An antibody Fv against a histidine-containing phosphotransfer protein

The starting design is an antibody Fv that rests on a helical face of a histidine-containing phosphotransfer protein from Myrtoideae, mostly through its heavy-chain loops. Every structure and binding effect here is computed, and none is measured.

The starting design: VH: DVQLQESGPSLVKPSQTLSLTCSVTGDSIRFPILSWIRKFPGNRLEYMGYVNPEDYPYYNPSLKSRISITRDTSKNQYYLDLNSVTTEDTATYYCANFGGRYWGQGTLVTVSA VL: DIVLTQSPATLSVTPGNSVSLSCRASQSVGNNLHWYQQKSHESPRLLIKAASTRMSGIPSRFSGSGSGTDFTLSINSVETEDFGMYFCQQNLGSPSTFGGGTKLEIK

The target: MMDLINSFLRDGDNSMRDLADLLNARNVDFTKVTTAAHLIKGGGNSLGGCRVVAAARALINASFDQDKLRCETSHEWVVNEYYHFRDILRTLYQMERAVINNESRRRG

Here is the predicted structure of the unmutated complex.
């Protein structure tokens, strides 16, 4: 669980930067937009992030249609939901660390 | 092209509900998220909130007990209800897409006895 | 809430001179910082999104820079139509928030 959270947060943070750059380009590489959005969707599904999954799906659909405006508006939605979910995951990570540390002290 | 227009009353009495409609025209574009923003006298902007395409609300906590944002996608309309208004709710109310590229012209709502 | 502090509150400038407007966030917003212009009796107009991306139709004399907590809007060679209010917005944290604004006025 903690390894999955860490991997998702690293990949997600990188994807947020990548998406911003991709959508600012003169000619949008929609294949790379789709790839970045699928990474977010997949991690969101694995971790129960229903709202970030919904936003990522909207971006994937907009990218499949090569609709730059919908990609921009869906990207803004993805960013919002990703960072909200990230705060939740960071809280869960800290709670898991606290439980592990407490169990080690009790056994010791 | 895309146009947003706010409509509703310009005068509301204290304790009543302020109800506004945002109509989106220009059929080539549907916004997944449309937001409500207001500007108080003195040039202070406040982001009020929105609902996502699954009707999950994102409201400013300062308004959470009083605000309701809904939509009718078949009419391409978005609605703002603000309950129990006071004179402090006097402001120009705007709808805008989530990214802020498209804004309505704004409608001034005065709350006065 | 993430507080955006804009400075100066008022900036007086002679047309032709260059200016810089500051926006500081109380915590990092990455590059999720947007700049708007609002003239009297008009709706806000998005100038710069994502800290540095100038919107289509915005003159090249406008540019944005910064990341994290410190952001700058630069106007090289201010023109008479540039006078008005300038707001920054972060749309990363919930709720989204705006700065208090900088009034750009003729000196």
């Amino acid at each position: 669980m903690m390894d999955l959270i860490n991997s998702f947060l690293r990949d997600g943070d990188n994807s947020m930067r990548d998406l911003a750059d991709l959508l600012n380009a003169r000619n949008v590489d929609f294949t790379k937009v789709t790839t970045a959005a699928h990474l977010i969707k997949g991690g969101g599904n694995s971790l129960g992030g229903c709202r970030v999954v919904a936003a990522a799906r909207a971006l994937i659909n907009a990218s499949f249609d090569q609709d730059k405006l919908r990609c921009e508006t869906s990207h803004e939605w993805v960013v919002n939901e990703y960072y909200h979910f990230r705060d939740i995951l960071r809280t869960l990570y800290q709670m898991e660390r606290a439980v592990i540390n407490n169990e080690s002290r009790r056994r010791g | 092209d895309v146009q947003l227009q706010e409509s509703g009353p310009s005068l509301v009495k204290p304790s009543q509900t302020l109800s506004l409609t945002c109509s989106v025209t220009g059929d080539s574009i549907r916004f997944p998220i449309l937001s409500w923003i207001r500007k108080f006298p003195g040039n202070r902007l406040e982001y009020m909130g929105y609902v996502n395409p699954e009707d999950y609300p994102y409201y400013n906590p300062s308004l959470k007990s009083r605000i309701s944002i809904t939509r009718d996608t078949s009419k391409n309309q978005y609605y703002l209800d603000l309950n129990s208004v006071t004179t402090e709710d006097t402001a120009t109310y705007y709808c805008a897409n989530f990214g802020g590229r498209y804004w309505g012209q704004g409608t001034l709502v005065t709350v006065s006895a | 809430d993430i507080v955006l502090t804009q400075s100066p509150a008022t900036l007086s400038v002679t047309p032709g001179n260059s200016v810089s407007l500051s926006c500081r966030a109380s915590q990092s917003v990455g590059n999720n910082l947007h700049w708007y212009q609002q003239k009297s009796h008009e709706s806000p107009r998005l100038l710069i999104k994502a800290a540095s991306t100038r919107m289509s139709g915005i003159p090249s004399r406008f540019s944005g820079s910064g990341s994290g907590t410190d952001f700058t809007l630069s106007i090289n060679s201010v023109e008479t139509e540039d006078f008005g209010m300038y707001f920054c917005q972060q749309n990363l944290g919930s709720p989204s928030t705006f700065g208090g604004g900088t009034k750009l006025e003729i000196k």

Numbering runs sequentially along each chain. Binder residues are marked heavy or light, and unmarked residues belong to the target.

Heavy I33, heavy N52 and heavy P53 gather around W77, while heavy I29 lies against L69 and heavy P32 against T73. Heavy Y50 hydrogen-bonds to N80, heavy Y58 bonds to R51 and E81, and heavy Y56 leans on R51. In CDR-H3, heavy F98 covers E76 and N80, the backbone of heavy G99 bonds to E76, and heavy R101 forms a salt bridge with E72. Light T53 meets N24, and light L92 meets Y83. Each mutant is made from and compared with the reference, the best design so far.

Does heavy R101→S give better predicted affinity than the reference has? No, poorer predicted affinity. Serine is too short and lacks the charge to replace the arginine's salt bridge with E72. That may contribute, but the mutant cannot be placed reliably on the target, so its contacts are unknown. The starting design remains the reference.

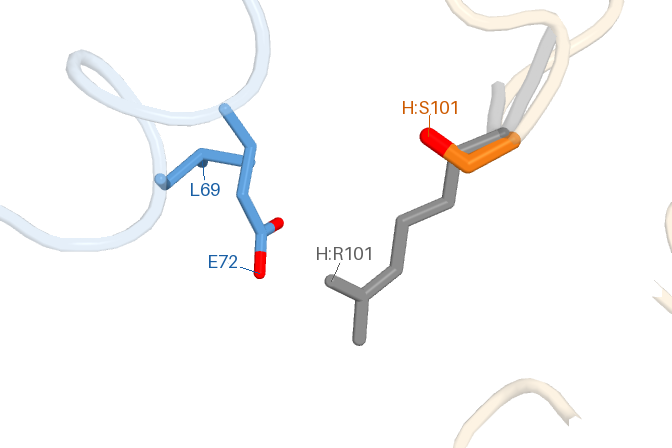
Heavy R101→S overlaid on the reference pose near L69 and E72, with the old side chain gray, the new one orange and target residues blue. In every panel, a dashed line is a polar contact in that particular model; the text goes by what most predictions agree on, which may be fewer bonds.

If I introduce heavy G99→D / heavy Y102→M / light L92→W, does predicted binding go down? Yes, it drops. The original residues bond to E76, graze L69 and rest on Y83, respectively, and no dependable pose emerges for their successors. An aspartate near acidic E76 could be repelled, but the three effects cannot be separated.

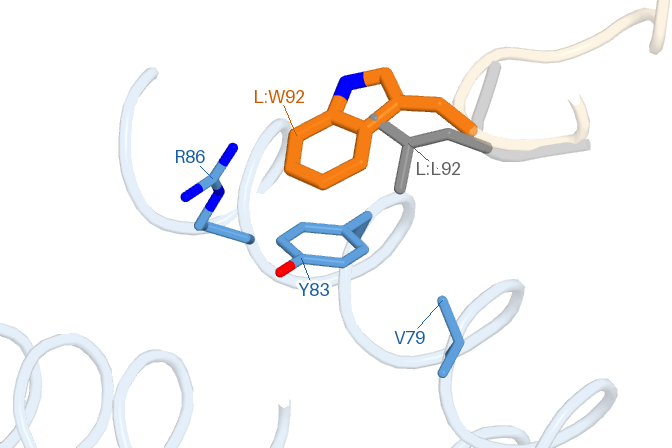
Light L92→W overlaid on the reference pose beside V79, Y83 and R86.

Will the modelled target be bound less tightly after heavy P53→L? Yes, less tightly, by prediction. Proline sits against W77 and restricts the backbone of CDR-H2. A larger, more flexible leucine may spoil that fit, although its placement is uncertain.

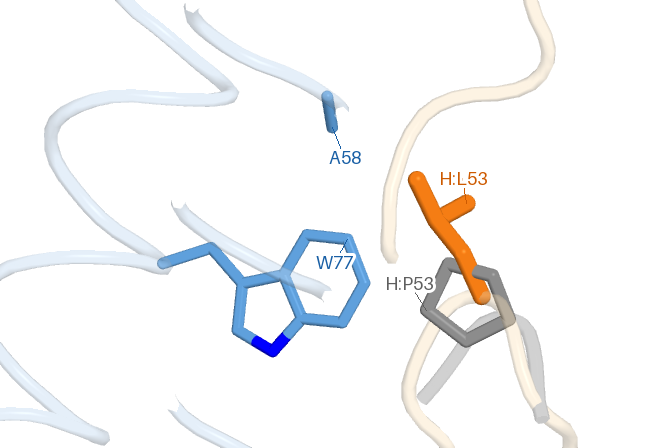
Heavy P53→L overlaid on the reference pose beside A58 and W77.

What would you expect if heavy I29→V were applied to the binder? Expect weaker binding, likely. Isoleucine reaches L69, and valine offers similar hydrophobic chemistry with one carbon fewer. Lost reach is a plausible cause, but there is no trustworthy pose to confirm it.

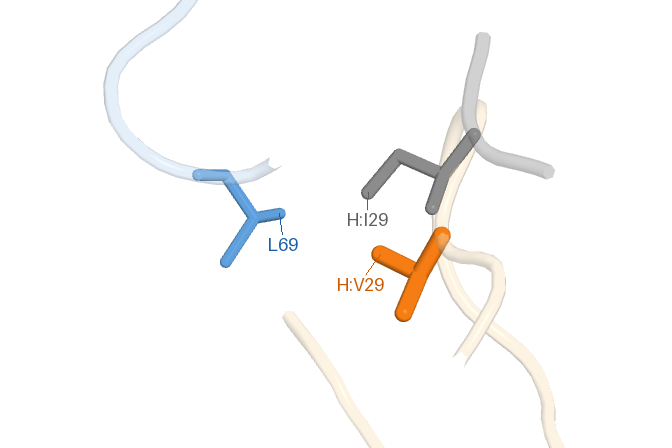
Heavy I29→V beside L69.

Does heavy Y58→F / heavy F98→K improve the computed affinity? No, it comes out far poorer. The pair removes the hydroxyl at a position bonding to R51 and E81, and exchanges the ring over E76 and N80 for a flexible, charged chain. The new arrangement is unresolved, and this mutant alone cannot apportion the blame.

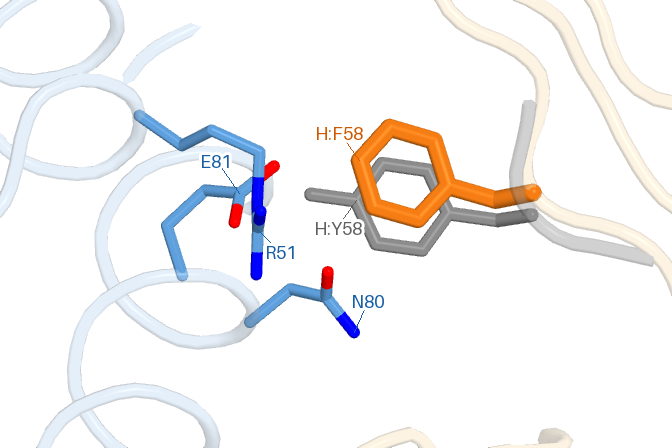
Heavy Y58→F overlaid on the reference pose among R51, N80 and E81.

So if I introduce heavy P32→T, does modelled binding go down? Yes, it falls. The proline lies against T73, whereas the threonine mutant finds no clear seat. The ring may help shape CDR-H1 in these surroundings.

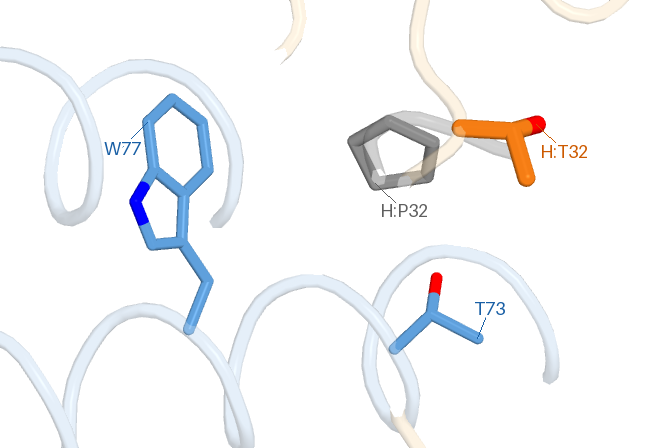
Heavy P32→T overlaid on the reference pose near T73 and W77.

Is the target predicted to be held less tightly after heavy P32→T / heavy N97→W / light N31→Q? No, about equally tightly. Heavy T32 only brushes T73, but heavy W97 now presses against it, where asparagine had no lasting contact. Light Q31 newly grazes R17, and heavy Y50 gains a hydrogen bond to H84. The two added replacements seem to offset the threonine, perhaps through the tryptophan's packing, though neither is isolated. The reference stays.

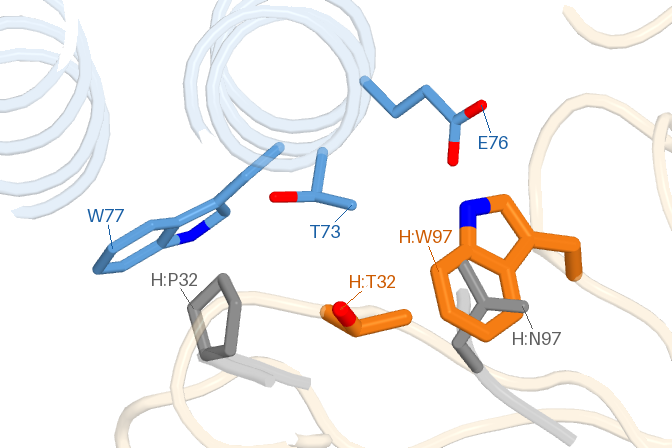
Heavy P32→T / heavy N97→W with T73, E76 and W77.

What would you expect from heavy Y58→F alone? Expect roughly unchanged binding. The hydrogen bonds to R51 and E81 give way to glancing contacts with R51, N80 and H84, so the hydroxyl appears dispensable. This points to heavy F98→K, alone or in combination, as the source of the earlier pair's large loss. The replacement is not kept.

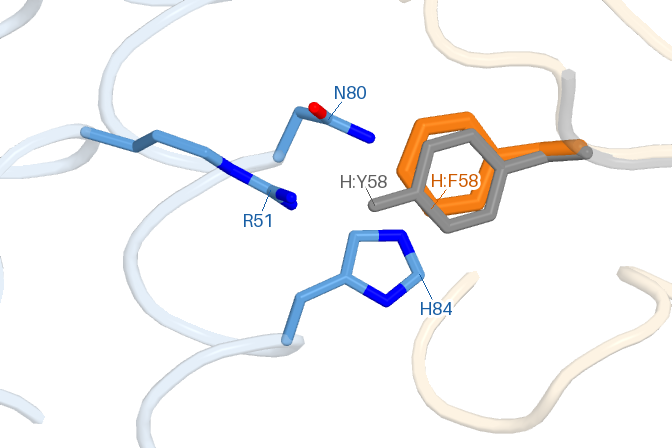
Heavy Y58→F near R51, N80 and H84, with the old binder overlaid on the new pose.

Does heavy Y56→Q / light N91→L give better predicted affinity? No, about equal. Glutamine gives up the tyrosine's contact with R51, and light position 91 has no steady partner before or after. Heavy Y58 loses its bond to E81 while light N32 settles against Y83. These shifts may balance, and the reference is unchanged.

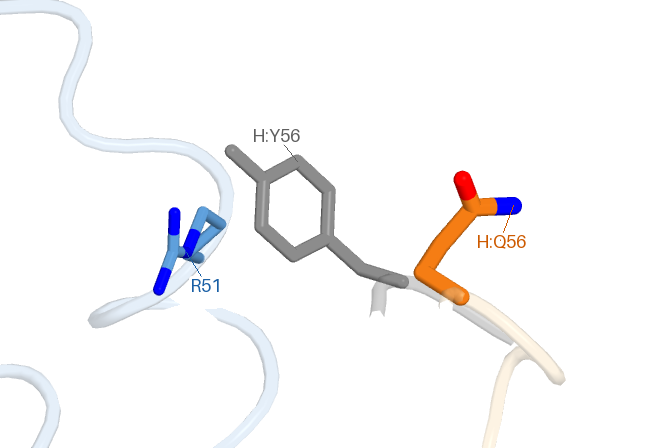
Heavy Y56→Q beside R51.

If I introduce light N31→K, does computed binding go down? No, it holds steady. Neither asparagine nor lysine engages the target consistently. A charge without a partner presumably adds little, and it is not carried forward.

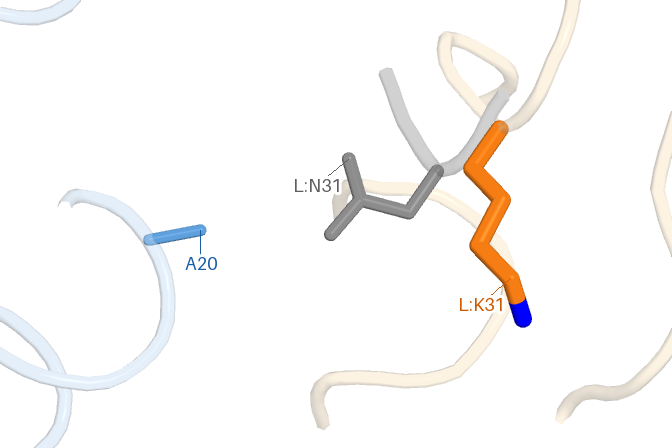
Light N31→K near A20.

Will the modelled target be bound less tightly after heavy F98→D / heavy G99→D / heavy Y102→F? Yes, far less tightly, by prediction. The reference uses these positions to cover E76 and N80, bond to E76 and brush L69; the mutant has no reliable pose. Losing a ring while putting two carboxylates near E76 and E72 suggests poorer packing and charge repulsion, though no single replacement can be blamed.

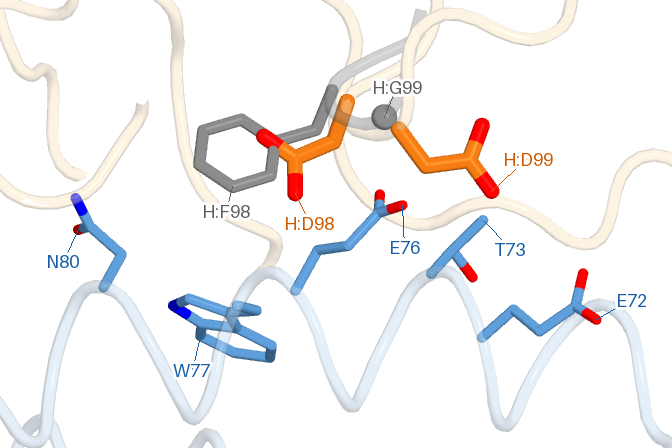
Heavy F98→D / heavy G99→D overlaid on the reference pose with E72, T73, E76, W77 and N80.

What would you expect if light N32→R were applied? Expect stronger binding, probably. Asparagine only skims V79, whereas arginine lays its long side chain along V79 and Y83 and forms a salt bridge with E76. Reach and complementary charge apparently outweigh two losses, the heavy R101 bridge to E72 and the light T53 contact with N24. This mutant becomes the reference.

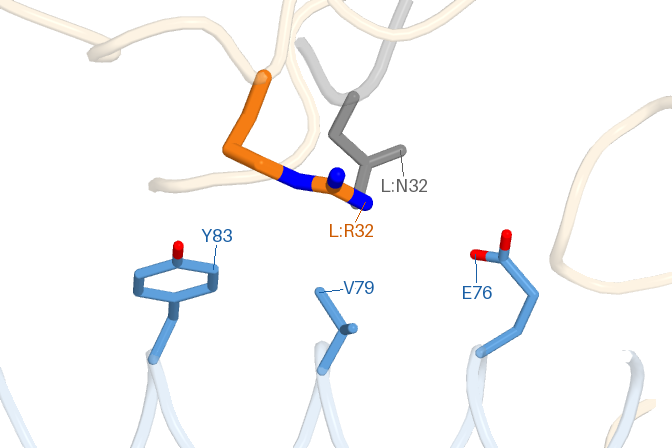
Light N32→R with E76, V79 and Y83.

Does light S94→Y give better predicted affinity than the new reference has? No, about equal. Tyrosine turns a faint contact with H84 into real packing. Heavy R30 also takes over L69 from heavy I29 and gains a backbone hydrogen bond with T73. The contacts do not explain why no benefit follows, and the serine stays.

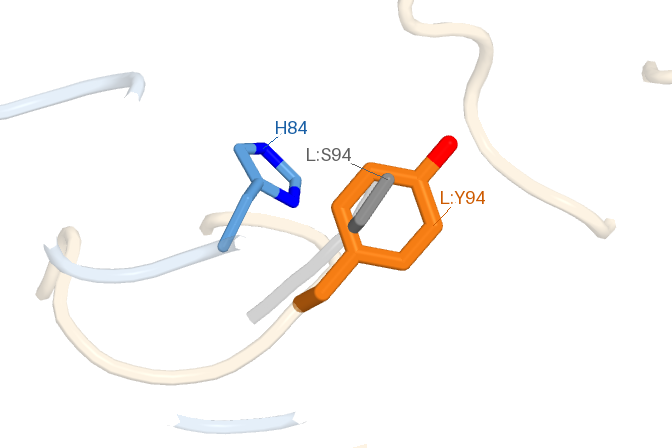
Light S94→Y beside H84.

So if I introduce heavy P32→S / heavy N52→Y, does predicted binding go down? Yes, it drops sharply. The original residues rest on T73 and W77, and the mutant's placement is uncertain. Serine may loosen CDR-H1, tyrosine may crowd W77, or both. The pair is discarded.

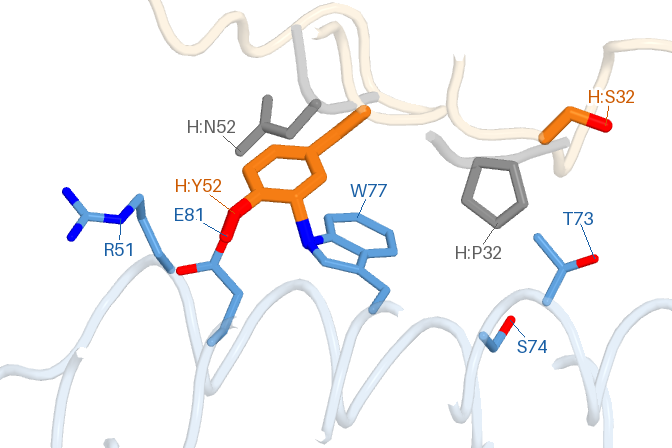
Heavy P32→S / heavy N52→Y with R51, T73, S74, W77 and E81.

Is the target predicted to be bound less tightly after heavy Y56→F? No, about equally tightly. In the current reference the tyrosine both lies against R51 and hydrogen-bonds to it. Phenylalanine keeps only the packing, while heavy Y102 closes on L69 and light T53 regains N24. This hydroxyl also seems expendable, and the reference stands.

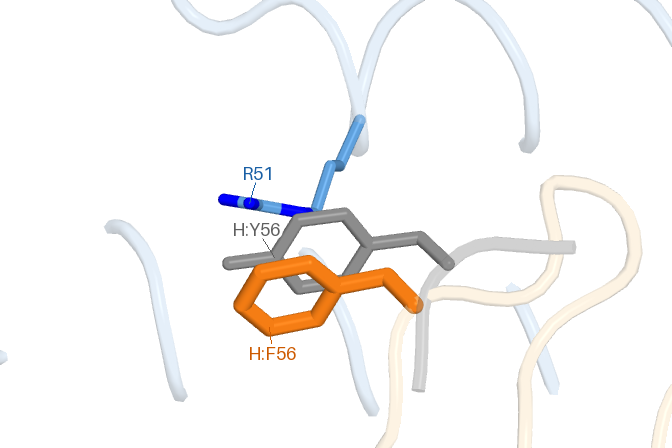
Heavy Y56→F beside R51.

What would you expect from heavy N52→D / heavy Y56→L / light N91→R? Expect stronger binding, probably. Heavy D52 keeps the asparagine's contact with W77 and adds a salt bridge to R51. Heavy L56 merely grazes R51, giving up the tyrosine's bond and packing, and light R91 just reaches N80 from a previously idle position.

Elsewhere, heavy Y50 gains a bond to E81 as heavy Y58 lets go of E81 and H84. Heavy R30 replaces heavy I29 at L69 and adds a backbone bond with T73. Adding charge without bulk beside R51 is an attractive explanation, but the credit belongs to the set, and all three enter the reference.

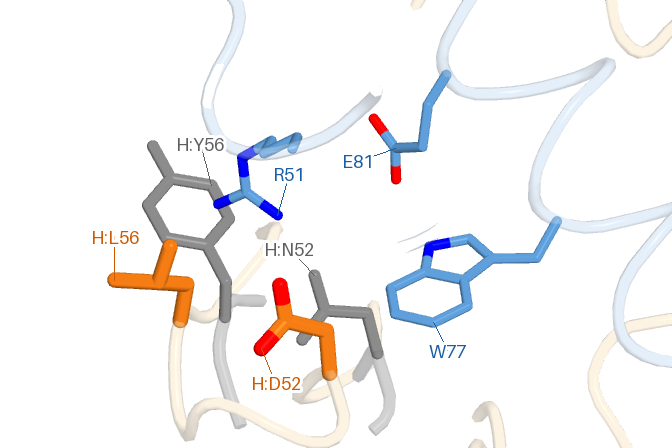
Heavy N52→D / heavy Y56→L with R51, W77 and E81.

Does heavy I33→A / light H34→F give better computed affinity than the reference has? Yes, better computed affinity. Alanine gives up the isoleucine's contact with W77, but heavy P32 now meets that ring. Light F34 lies against E76, where histidine had no steady contact. Light R91 also closes on E76 and heavy L56 on R51, while heavy R30 releases L69 and T73. Trimming one side chain and enlarging another may let the Fv seat better, though neither is tested alone. Both are kept.

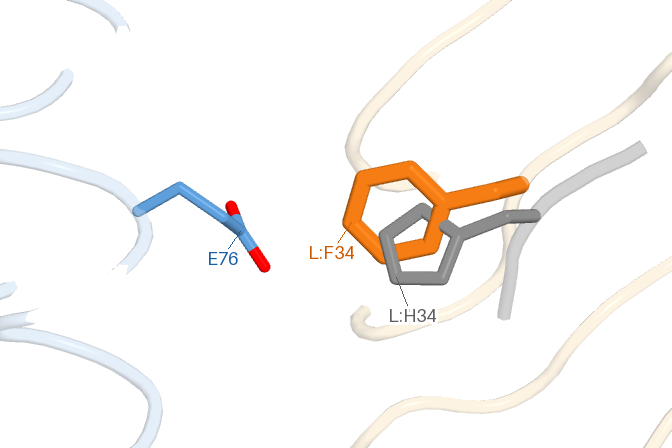
Light H34→F beside E76.

This last mutant is the best overall and is predicted to bind far better than the start. It carries heavy I33→A / heavy N52→D / heavy Y56→L / light N32→R / light H34→F / light N91→R.

Its sequence: VH: DVQLQESGPSLVKPSQTLSLTCSVTGDSIRFPALSWIRKFPGNRLEYMGYVDPEDLPYYNPSLKSRISITRDTSKNQYYLDLNSVTTEDTATYYCANFGGRYWGQGTLVTVSA VL: DIVLTQSPATLSVTPGNSVSLSCRASQSVGNRLFWYQQKSHESPRLLIKAASTRMSGIPSRFSGSGSGTDFTLSINSVETEDFGMYFCQQRLGSPSTFGGGTKLEIK

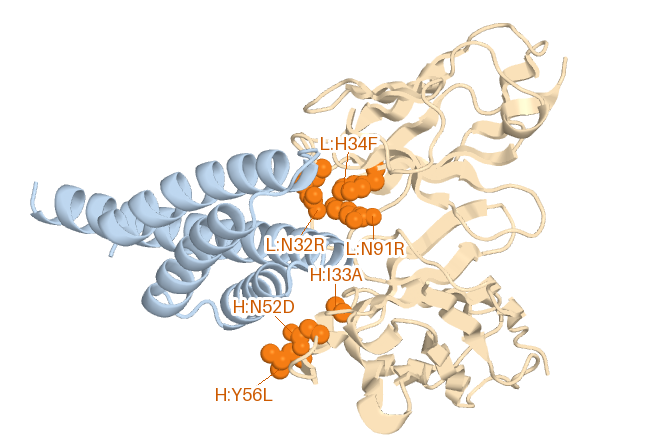
The whole final complex, with the target pale blue, the binder pale orange and side chains that differ from the start as orange spheres.

The predictions favor a binder that packs around W77 and matches the charges on either side. In the confidently modelled final interface, E76 takes salt bridges from light R32 and light R91, with the aromatic rings of light F34 and heavy F98 against it. Heavy R101 and heavy R30 pair with acidic E72 and D67. The basic patch calls for acids, with heavy D52 at R51 and heavy E54 at R57.

Around W77, the predictions favor prolines at heavy 32 and 53, a compact side chain at heavy 52 and the ring of heavy F98. Heavy Y50 supplies hydrogen bonds to N80 and E81, and heavy N97 to T73, while light R32 and light L92 cover Y83. The hydroxyls at heavy 56 and 58 each appear optional, and the single replacements at light 31 and 94 make little difference.

The predictions argue against shortening heavy I29 or heavy R101, or replacing either proline on its own. The largest predicted losses come from combinations that put a charge in place of heavy F98, or that add bulk at heavy 52 while removing heavy P32. Both mutants that bring aspartate into CDR-H3 also fare worse, which suggests keeping negative charge away from E76 and placing it opposite R51.